# Fitting a nanobody to a mycobacterial ester cyclase

How does a binder grip a surface made largely of hydrocarbon and backbone? This site on an ester cyclase from Mycobacteriaceae combines alanine-rich helical surface, larger nonpolar side chains, loops and a few polar groups. Covering the nonpolar parts releases water, but any polar group buried along the way needs a new partner.

Target sequence: MASTRAELEDLYRRYLNACNDHDIDRMSTFYSGAIRVNDSPMPPGAVAEQFAPIFAAFPDWRWEVRGLAIDGDLISLRFEVGGTHLGTFAGVPGTNRRVSIPEFTIYRVEDQLFADVWDLSDMTSLLAQISH

Starting nanobody: QVQLVESVGGLVQPGDSLRLSCAASGPSRYIGLRAWFRQVPGKEREFVSHIFFRNFTIYADSVEGRFTISRDSAKRTVYLQMNTLAPEDTAAYYCAAEIVDPDKYDPDSGEISWGQGTLVTVSS

Predicted structure:
């Protein structure tokens, strides 16, 4: 059953709220049991749990939407994401530095669940910003 | 406690390949960064590779292009594919995992758990 544009906008808004609340359990409810992340199958719980190190190290980590496009069953996002480096991340103790990086994500929606996620975030820049 | 169990290493010839695995077991906990380190006897343990968020990977300069880290999240296992092995790659290889609690801000979050190490020997 194909979703309307309004339904996809509502779905994404609810998902983004879960992300910005750092609610890993609620985020996981948006993923299909057959979800693929960057073309690799992954259990929905594992998809959500990947964010745990980021939320632990950056308690104010936030996705800020800079562009959104919907075409058919695809939701495309351009983000600015960032936070304050307060906890250990990738072996680097908190630096109190503010970080910001771009992130691009495309979701394919099936039955009101995310069935594919294609994501690219500038983790190299993130690590450089905390490694001075 | 989360426990890390490495595969058996081996004795190989220069130019050979070898694949190491590291399975995590124990109580359900959030595991962030997964990594490989190595140690030549008499030297400090050195970084080899790590993998974390959405399979983002980083490699030490000495292994980039030859080694590949990957993971199977359903099996809680990471792998190190080592290609074009050379005598300077001879070392004890250790896997490591960062254990985190995302529900609580803590500057000391990111506790590291280590495997026991496995020896890889490349003939000279």
């Amino acid at each position: 059953m194909a979703s309307t544009r309004a339904e996809l906008e509502d779905l994404y808004r609810r998902y983004l709220n879960a992300c910005n609340d750092h609610d890993i359990d609620r985020m996981s409810t948006f993923y299909s049991g057959a979800i693929r992340v960057n073309d690799s199958p992954m259990p929905p719980g594992a998809v959500a749990e990947q964010f745990a190190p980021i939320f632990a190290a950056f308690p104010d980590w936030r996705w800020e939407v800079r562009g959104l496009a919907i075409d058919g069953d695809l939701i495309s996002l351009r983000f600015e994401v960032g936070g304050t480096h307060l906890g250990t991340f990738a072996g680097v103790p908190g630096t109190n530095r503010r970080v910001s990086i771009p992130e691009f994500t495309i979701y394919r929606v099936e039955d009101q669940l995310f069935a594919d996620v294609w994501d690219l975030s500038d983790m190299t820049s993130l690590l450089a910003q905390i490694s001075h | 406690q989360v426990q890390l169990v490495e595969s058996v290493g081996g004795l190989v010839q220069p130019g050979d390949s070898l694949r190491l695995s590291c399975a995590a077991s124990g109580p359900s906990r959030y595991i962030g960064l997964r990594a490989w380190f190595r140690q030549v006897p008499g030297k400090e343990r050195e970084f080899v590779s790590h993998i974390f968020f959405r399979n983002f990977t980083i490699y030490a300069d000495s292994v980039e292009g030859r080694f590949t880290i990957s993971r199977d999240s359903a099996k809680r296992t990471v792998y190190l594919q080592m290609n074009t092995l050379a005598p300077e790659d001879t070392a004890a290889y250790y896997c490591a995992a960062e254990i985190v609690d995302p529900d609580k801000y803590d500057p000391d979050s990111g506790e590291i758990s280590w495997g026991q190490g496995t020896l890889v020997t490349v003939s000279s």

Residues are numbered sequentially along each chain, not by an antibody scheme. All structures and binding outcomes here are computed, not measured. Each trial alters the running best, initially the starting nanobody, and is compared with it.

## D106E

Q: The binder's D106, in CDR3, grazes the target's G87. Is D106E a predicted gain, loss or wash?

A: A wash. Glutamate also just grazes G87, so the longer acid apparently finds nothing new.

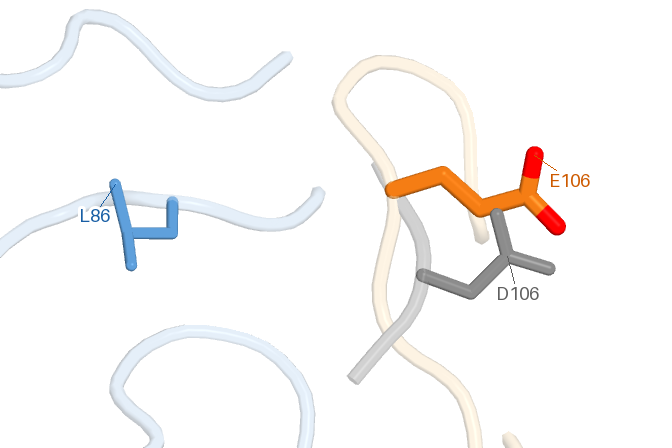
D106E near the target's L86, with the old side chain gray, the new one orange and target residues blue. Only one of the repeated predictions is pictured each time, with dashes for its possible hydrogen bonds; only those that persist from model to model count as bonds in the text.

## Y105H

Q: The binder's Y105, in CDR3, rests against the target's P59 and L86. Would Y105H give a firmer predicted hold?

A: No, about the same. Histidine makes no lasting contact, suggesting that the tyrosine contributes little in this pose.

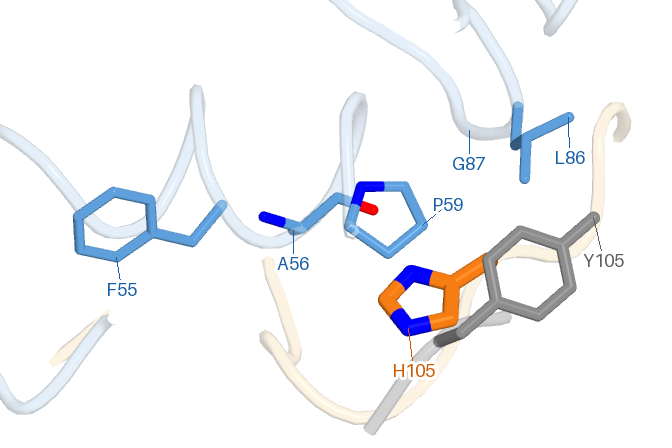
Y105H with the target's F55, A56, P59, L86 and G87.

## D101E

Q: The binder's D101, in CDR3, brushes the target's A56. Is D101E worth synthesizing for tighter binding?

A: No, it is predicted to bind worse. Glutamate brushes A56 too, so the contacts do not explain the loss.

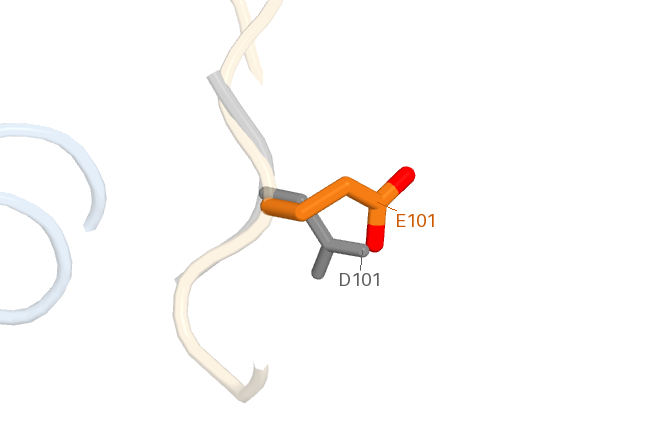
D101E, with no target residue close enough to draw.

## R54F

Q: The binder's R54, in CDR2, forms a salt bridge with the target's D119 and a backbone hydrogen bond to Q50. Does R54F compute as a gain, loss or wash?

A: A wash. The salt bridge goes, but the ring meets the target's V37, F51 and D119, and a backbone bond to N38 joins the one to Q50. The binder's E98 also gains hydrogen bonds to the backbone of the target's A90 and G91. These additions may offset the lost charge pair.

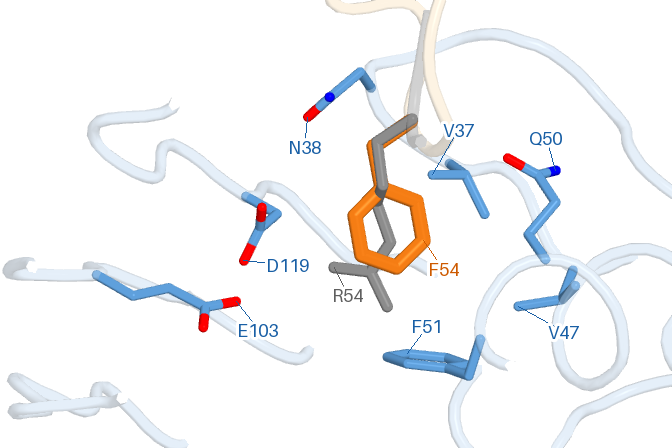
R54F with target residues including V37, N38, Q50, F51 and D119.

## Y30E/Y105M/S109P

Q: The binder's Y30, in CDR1, touches the target's I24, E49 and A52. In CDR3, Y105 touches P59 and L86, and S109 makes a backbone hydrogen bond to T88. With Y30E/Y105M/S109P, would the modelled grip be firmer?

A: No, less firm, and the complex cannot be modelled reliably. Glutamate might be repelled by the target's E49, and proline lacks a backbone NH to donate, but no single substitution can be blamed.

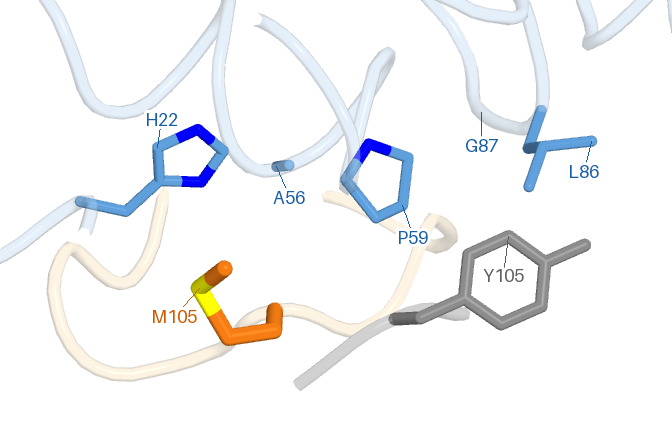
Y105M, one of this trial's substitutions, with the target's H22, A56, P59, L86 and G87.

## R54Y

Q: The binder's R54 still pairs with the target's D119 and bonds to Q50. Does R54Y merit synthesis for tighter binding?

A: Probably not, as predicted binding is unchanged. Tyrosine makes the same contacts as phenylalanine and also reaches the target's V117. Elsewhere, the binder's E98 gains the same bonds and V100 meets the target's A56, while Y30 leaves the target's E49. Again, new contacts seem to balance lost ones.

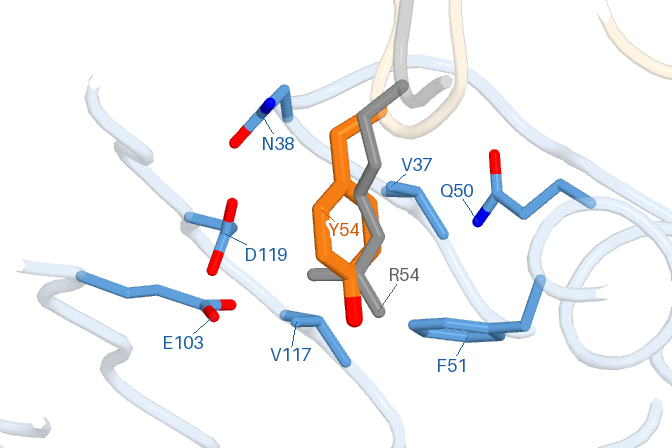
R54Y with target residues including V37, F51, V117 and D119.

## G110I

Q: The binder's G110, in CDR3, has no consistent target contact. What is the prediction for G110I: gain, loss or wash?

A: A gain, and it becomes the running best. Isoleucine nestles against the target's helical A56 and A57 and loop residues G87 and T88, probably filling space that glycine leaves empty. The binder's E98 now touches the target's F89 and bonds to the A90 backbone. Some other contacts lapse or move: the binder's Y105 leaves the target's P59 and now lies along I24, A52, F55 and A56.

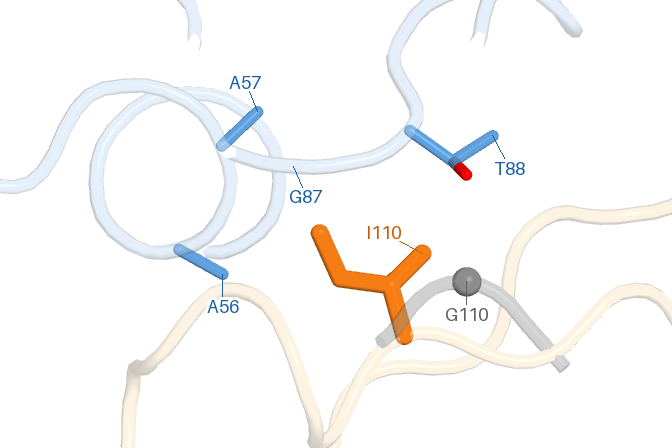
G110I with the target's A56, A57, G87 and T88.

## D106R

Q: The binder's D106 now skims the target's A56. Would reversing its charge with D106R tighten the computed hold?

A: No, it stays about as firm. Arginine skims A56 too. The binder's E98 adds contact with the target's A90, while R54 loses its backbone bond to Q50. Charge seems to matter little at this peripheral position.

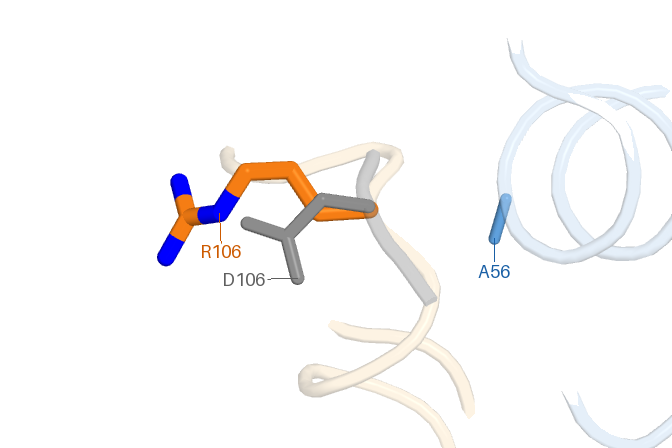
D106R with the target's A56.

## F53L/Y105G/D106Y

Q: The binder's F53, in CDR2, sits against the target's Q50, I54 and M123. Y105 covers I24, A52, F55 and A56, and D106 skims A56. Is F53L/Y105G/D106Y worth making for tighter binding?

A: No, it is predicted to bind far worse. Leucine touches Q50 and F51 but misses I54 and M123, glycine makes no lasting contact, and the new tyrosine meets L86 and G87. The binder's P107 loses the target's P59 and L86, and E98 loses F89. Reduced nonpolar burial is a plausible cause, though the substitutions cannot be judged separately.

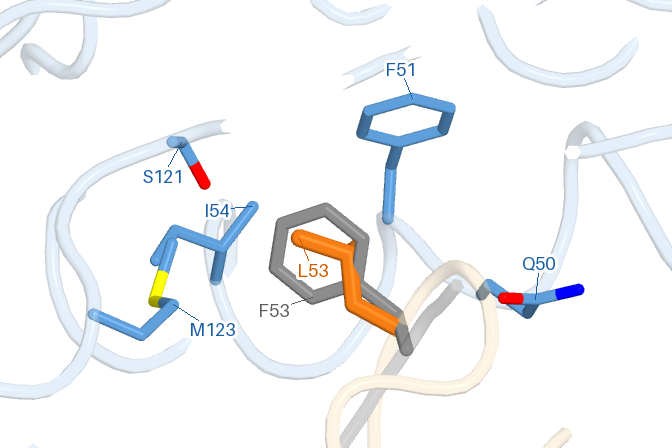
F53L, one of this trial's substitutions, with the target's Q50, F51, I54, S121 and M123.

## P107L

Q: The binder's P107, in CDR3, lies against the target's P59, L86 and G87. Is P107L an expected gain, loss or wash?

A: A large loss, with no trustworthy bound structure. Leucine is also nonpolar, so proline's compact shape or its restraint on the loop may be what counts.

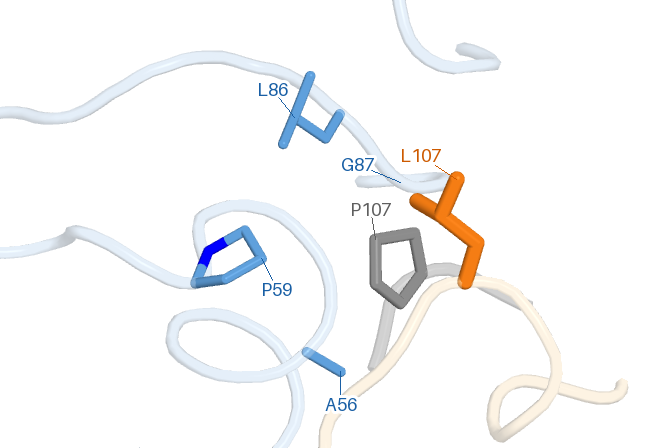
P107L with the target's A56, P59, L86 and G87.

## R54L

Q: Besides its salt bridge to the target's D119 and backbone bond to Q50, the binder's R54 now touches V37. Would R54L be predicted to hold more firmly?

A: No, about as firmly. Leucine contacts V37, F51 and D119, with backbone bonds to N38 and Q50. As with the aromatic rings, these contacts appear to compensate for the salt bridge.

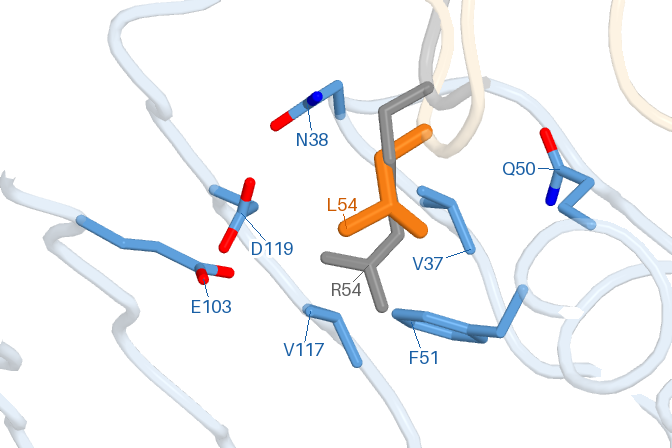
R54L with target residues including V37, N38, Q50, F51 and D119.

## L33W

Q: The binder's L33, in CDR1, meets the target's A90. If tighter binding is the goal, is L33W worth synthesizing?

A: No, predicted binding is far worse, and the binder's placement becomes uncertain. Tryptophan may be too bulky to fit beside this target loop.

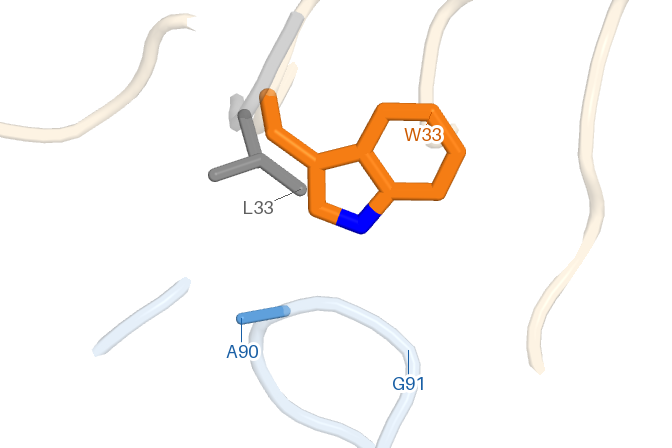
L33W with the target's A90 and G91.

## L33A/F52L/Y105P

Q: The binder's L33 meets the target's A90, F52 in CDR2 touches A90, M123 and L127, and Y105 covers I24, A52, F55 and A56. Is L33A/F52L/Y105P a modelled gain, loss or wash?

A: A gain, and all three join G110I in the running best. Alanine only grazes A90, leucine keeps A90 and L127, and proline keeps A52, F55 and A56. The binder's R54 trades its backbone bond to the target's Q50 for a side-chain one, and E98 adds contact with A90. Smaller side chains may seat better, and proline may stiffen CDR3, but the credit belongs to the combination.

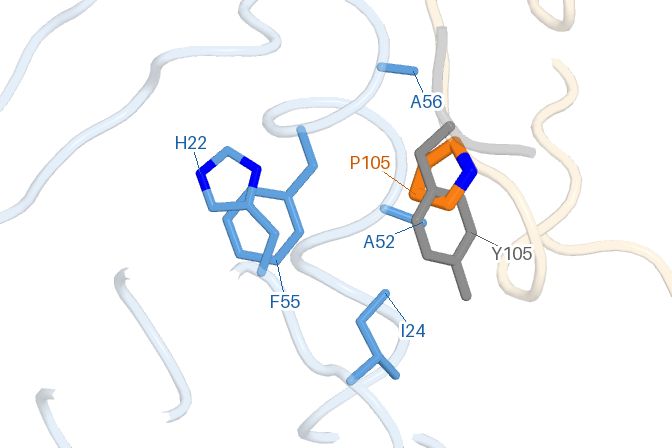
Y105P, one of this trial's substitutions, with the target's H22, I24, A52, F55 and A56.

## R54L on the updated binder

Q: The binder's R54 now hydrogen-bonds to the target's Q50 through its side chain, while touching V37 and pairing with D119. Would R54L strengthen the predicted grip here?

A: No, it weakens it. Leucine touches D119 and makes a backbone bond to Q50, but lacks the V37, F51 and N38 contacts it had earlier. It seems to give up arginine's polar interactions without compensation. A substitution's effect can depend on the rest of the binder.

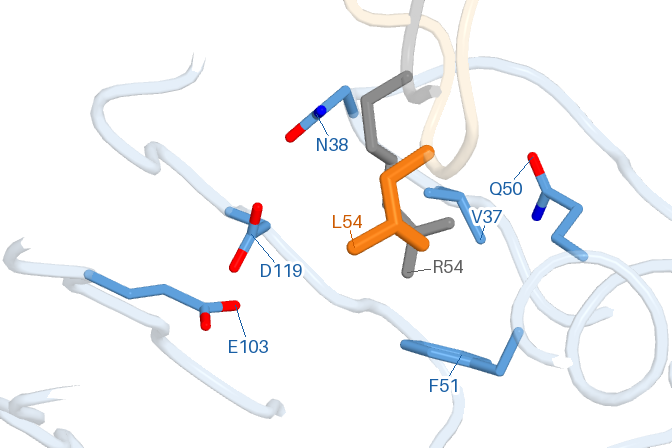
R54L in the updated binder, with target residues including V37, Q50 and D119.

## E98Q

Q: The binder's E98, in CDR3, lies against the target's F89 and A90 and hydrogen-bonds to the backbone of A90 and G91. Is E98Q worth making for tighter binding?

A: No, it is expected to bind worse. Glutamine loses those contacts and bonds to the T88 backbone instead. A carboxylate accepts hydrogen bonds through both oxygens, which probably suits the loop's backbone NH groups better than an amide does.

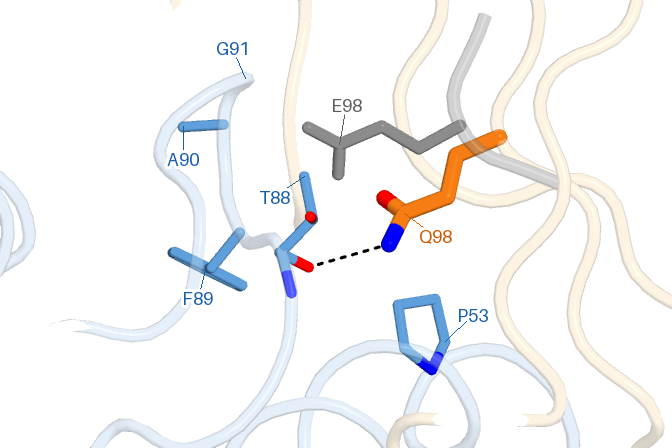
E98Q with the target's P53, T88, F89, A90 and G91.

## I58Q

Q: The binder's I58, in CDR2, leans on the target's L127. Does I58Q compute as a gain, loss or wash?

A: A gain, so it is carried into the running best. Glutamine only brushes L127, and the binder's H50 loses contact with the target's A90. The contacts do not explain the improvement.

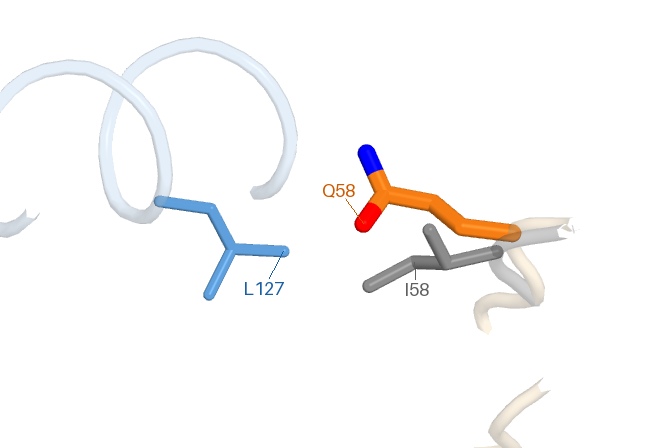
I58Q with the target's L127.

## G32N

Q: The binder's G32, in CDR1, lightly touches the target's P53. Would G32N make the modelled hold firmer?

A: No, far less firm. Asparagine presses against P53, while the binder's F53 loses the target's I54. The added side chain may wedge the surfaces apart or disfavor a backbone shape that glycine allows.

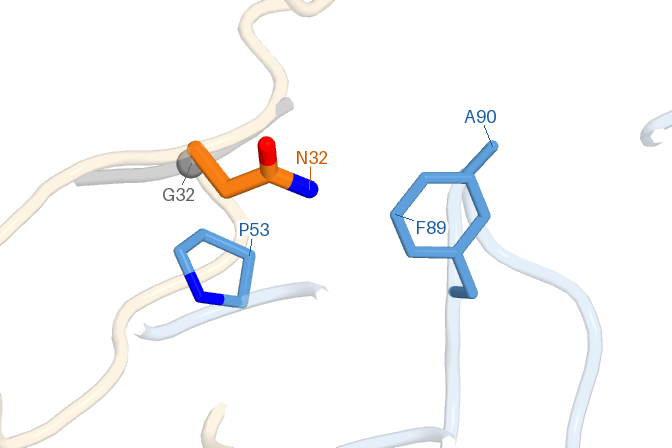
G32N with the target's P53, F89 and A90.

## I112A

Q: The binder's I112, in CDR3, grazes the target's T88. Is I112A worth synthesizing for a tighter binder?

A: Probably not, since computed binding looks unchanged. Alanine makes no lasting contact, suggesting that the original touch contributes little.

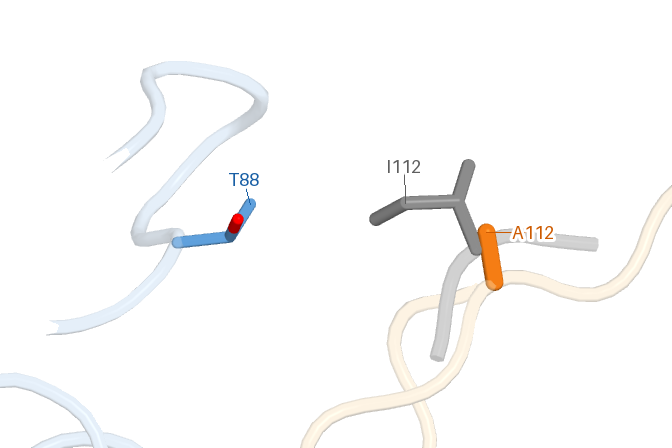
I112A with the target's T88.

## What this target wants from a binder

The best design carries L33A/F52L/I58Q/Y105P/G110I. Its predicted binding is far better than the starting nanobody's, and its interface is modelled with confidence.

Final nanobody: QVQLVESVGGLVQPGDSLRLSCAASGPSRYIGARAWFRQVPGKEREFVSHILFRNFTQYADSVEGRFTISRDSAKRTVYLQMNTLAPEDTAAYYCAAEIVDPDKPDPDSIEISWGQGTLVTVSS

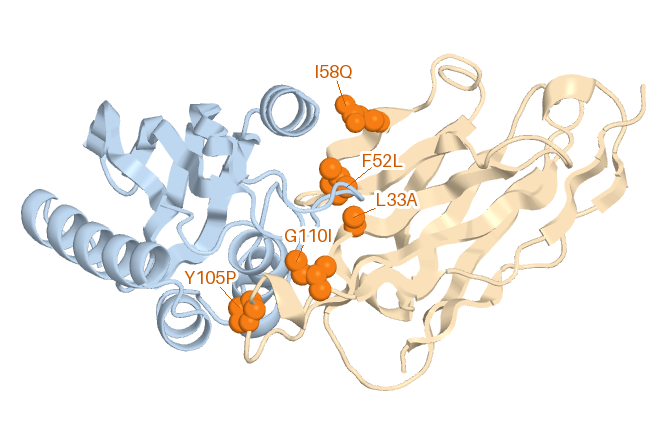
The final complex, with the target pale blue, the binder pale orange and side chains that differ from the start as orange spheres.

The predictions favor closely fitted nonpolar side chains across the target's helical surface and neighboring loops. In the binder's CDR3, I110 spans the target's A56, A57, G87 and T88, P107 meets P59 and L86, and P105 and V100 cover the stretch from A52 to A56. In CDR2, L52, F53 and F56 gather around the target's M123, with F53 also reaching F51 and I54. Of these positions, only 107 and 110 show an effect in a single substitution.

They also favor specific polar anchors: glutamate at binder position 98 for the target's A90 and G91 backbone, and arginine at 54 for Q50 and D119, although nonpolar residues match arginine in earlier backgrounds. Glutamine is preferred to isoleucine at binder position 58, for unclear reasons, while the substitutions tried alone at 106 and 112 make little difference.

On the binder, the predictions argue against replacing G32 with asparagine, putting tryptophan at 33, lengthening D101, neutralizing E98 or swapping P107 for leucine. Added bulk appears to help where it fills a gap, and closely fitted positions favor staying compact.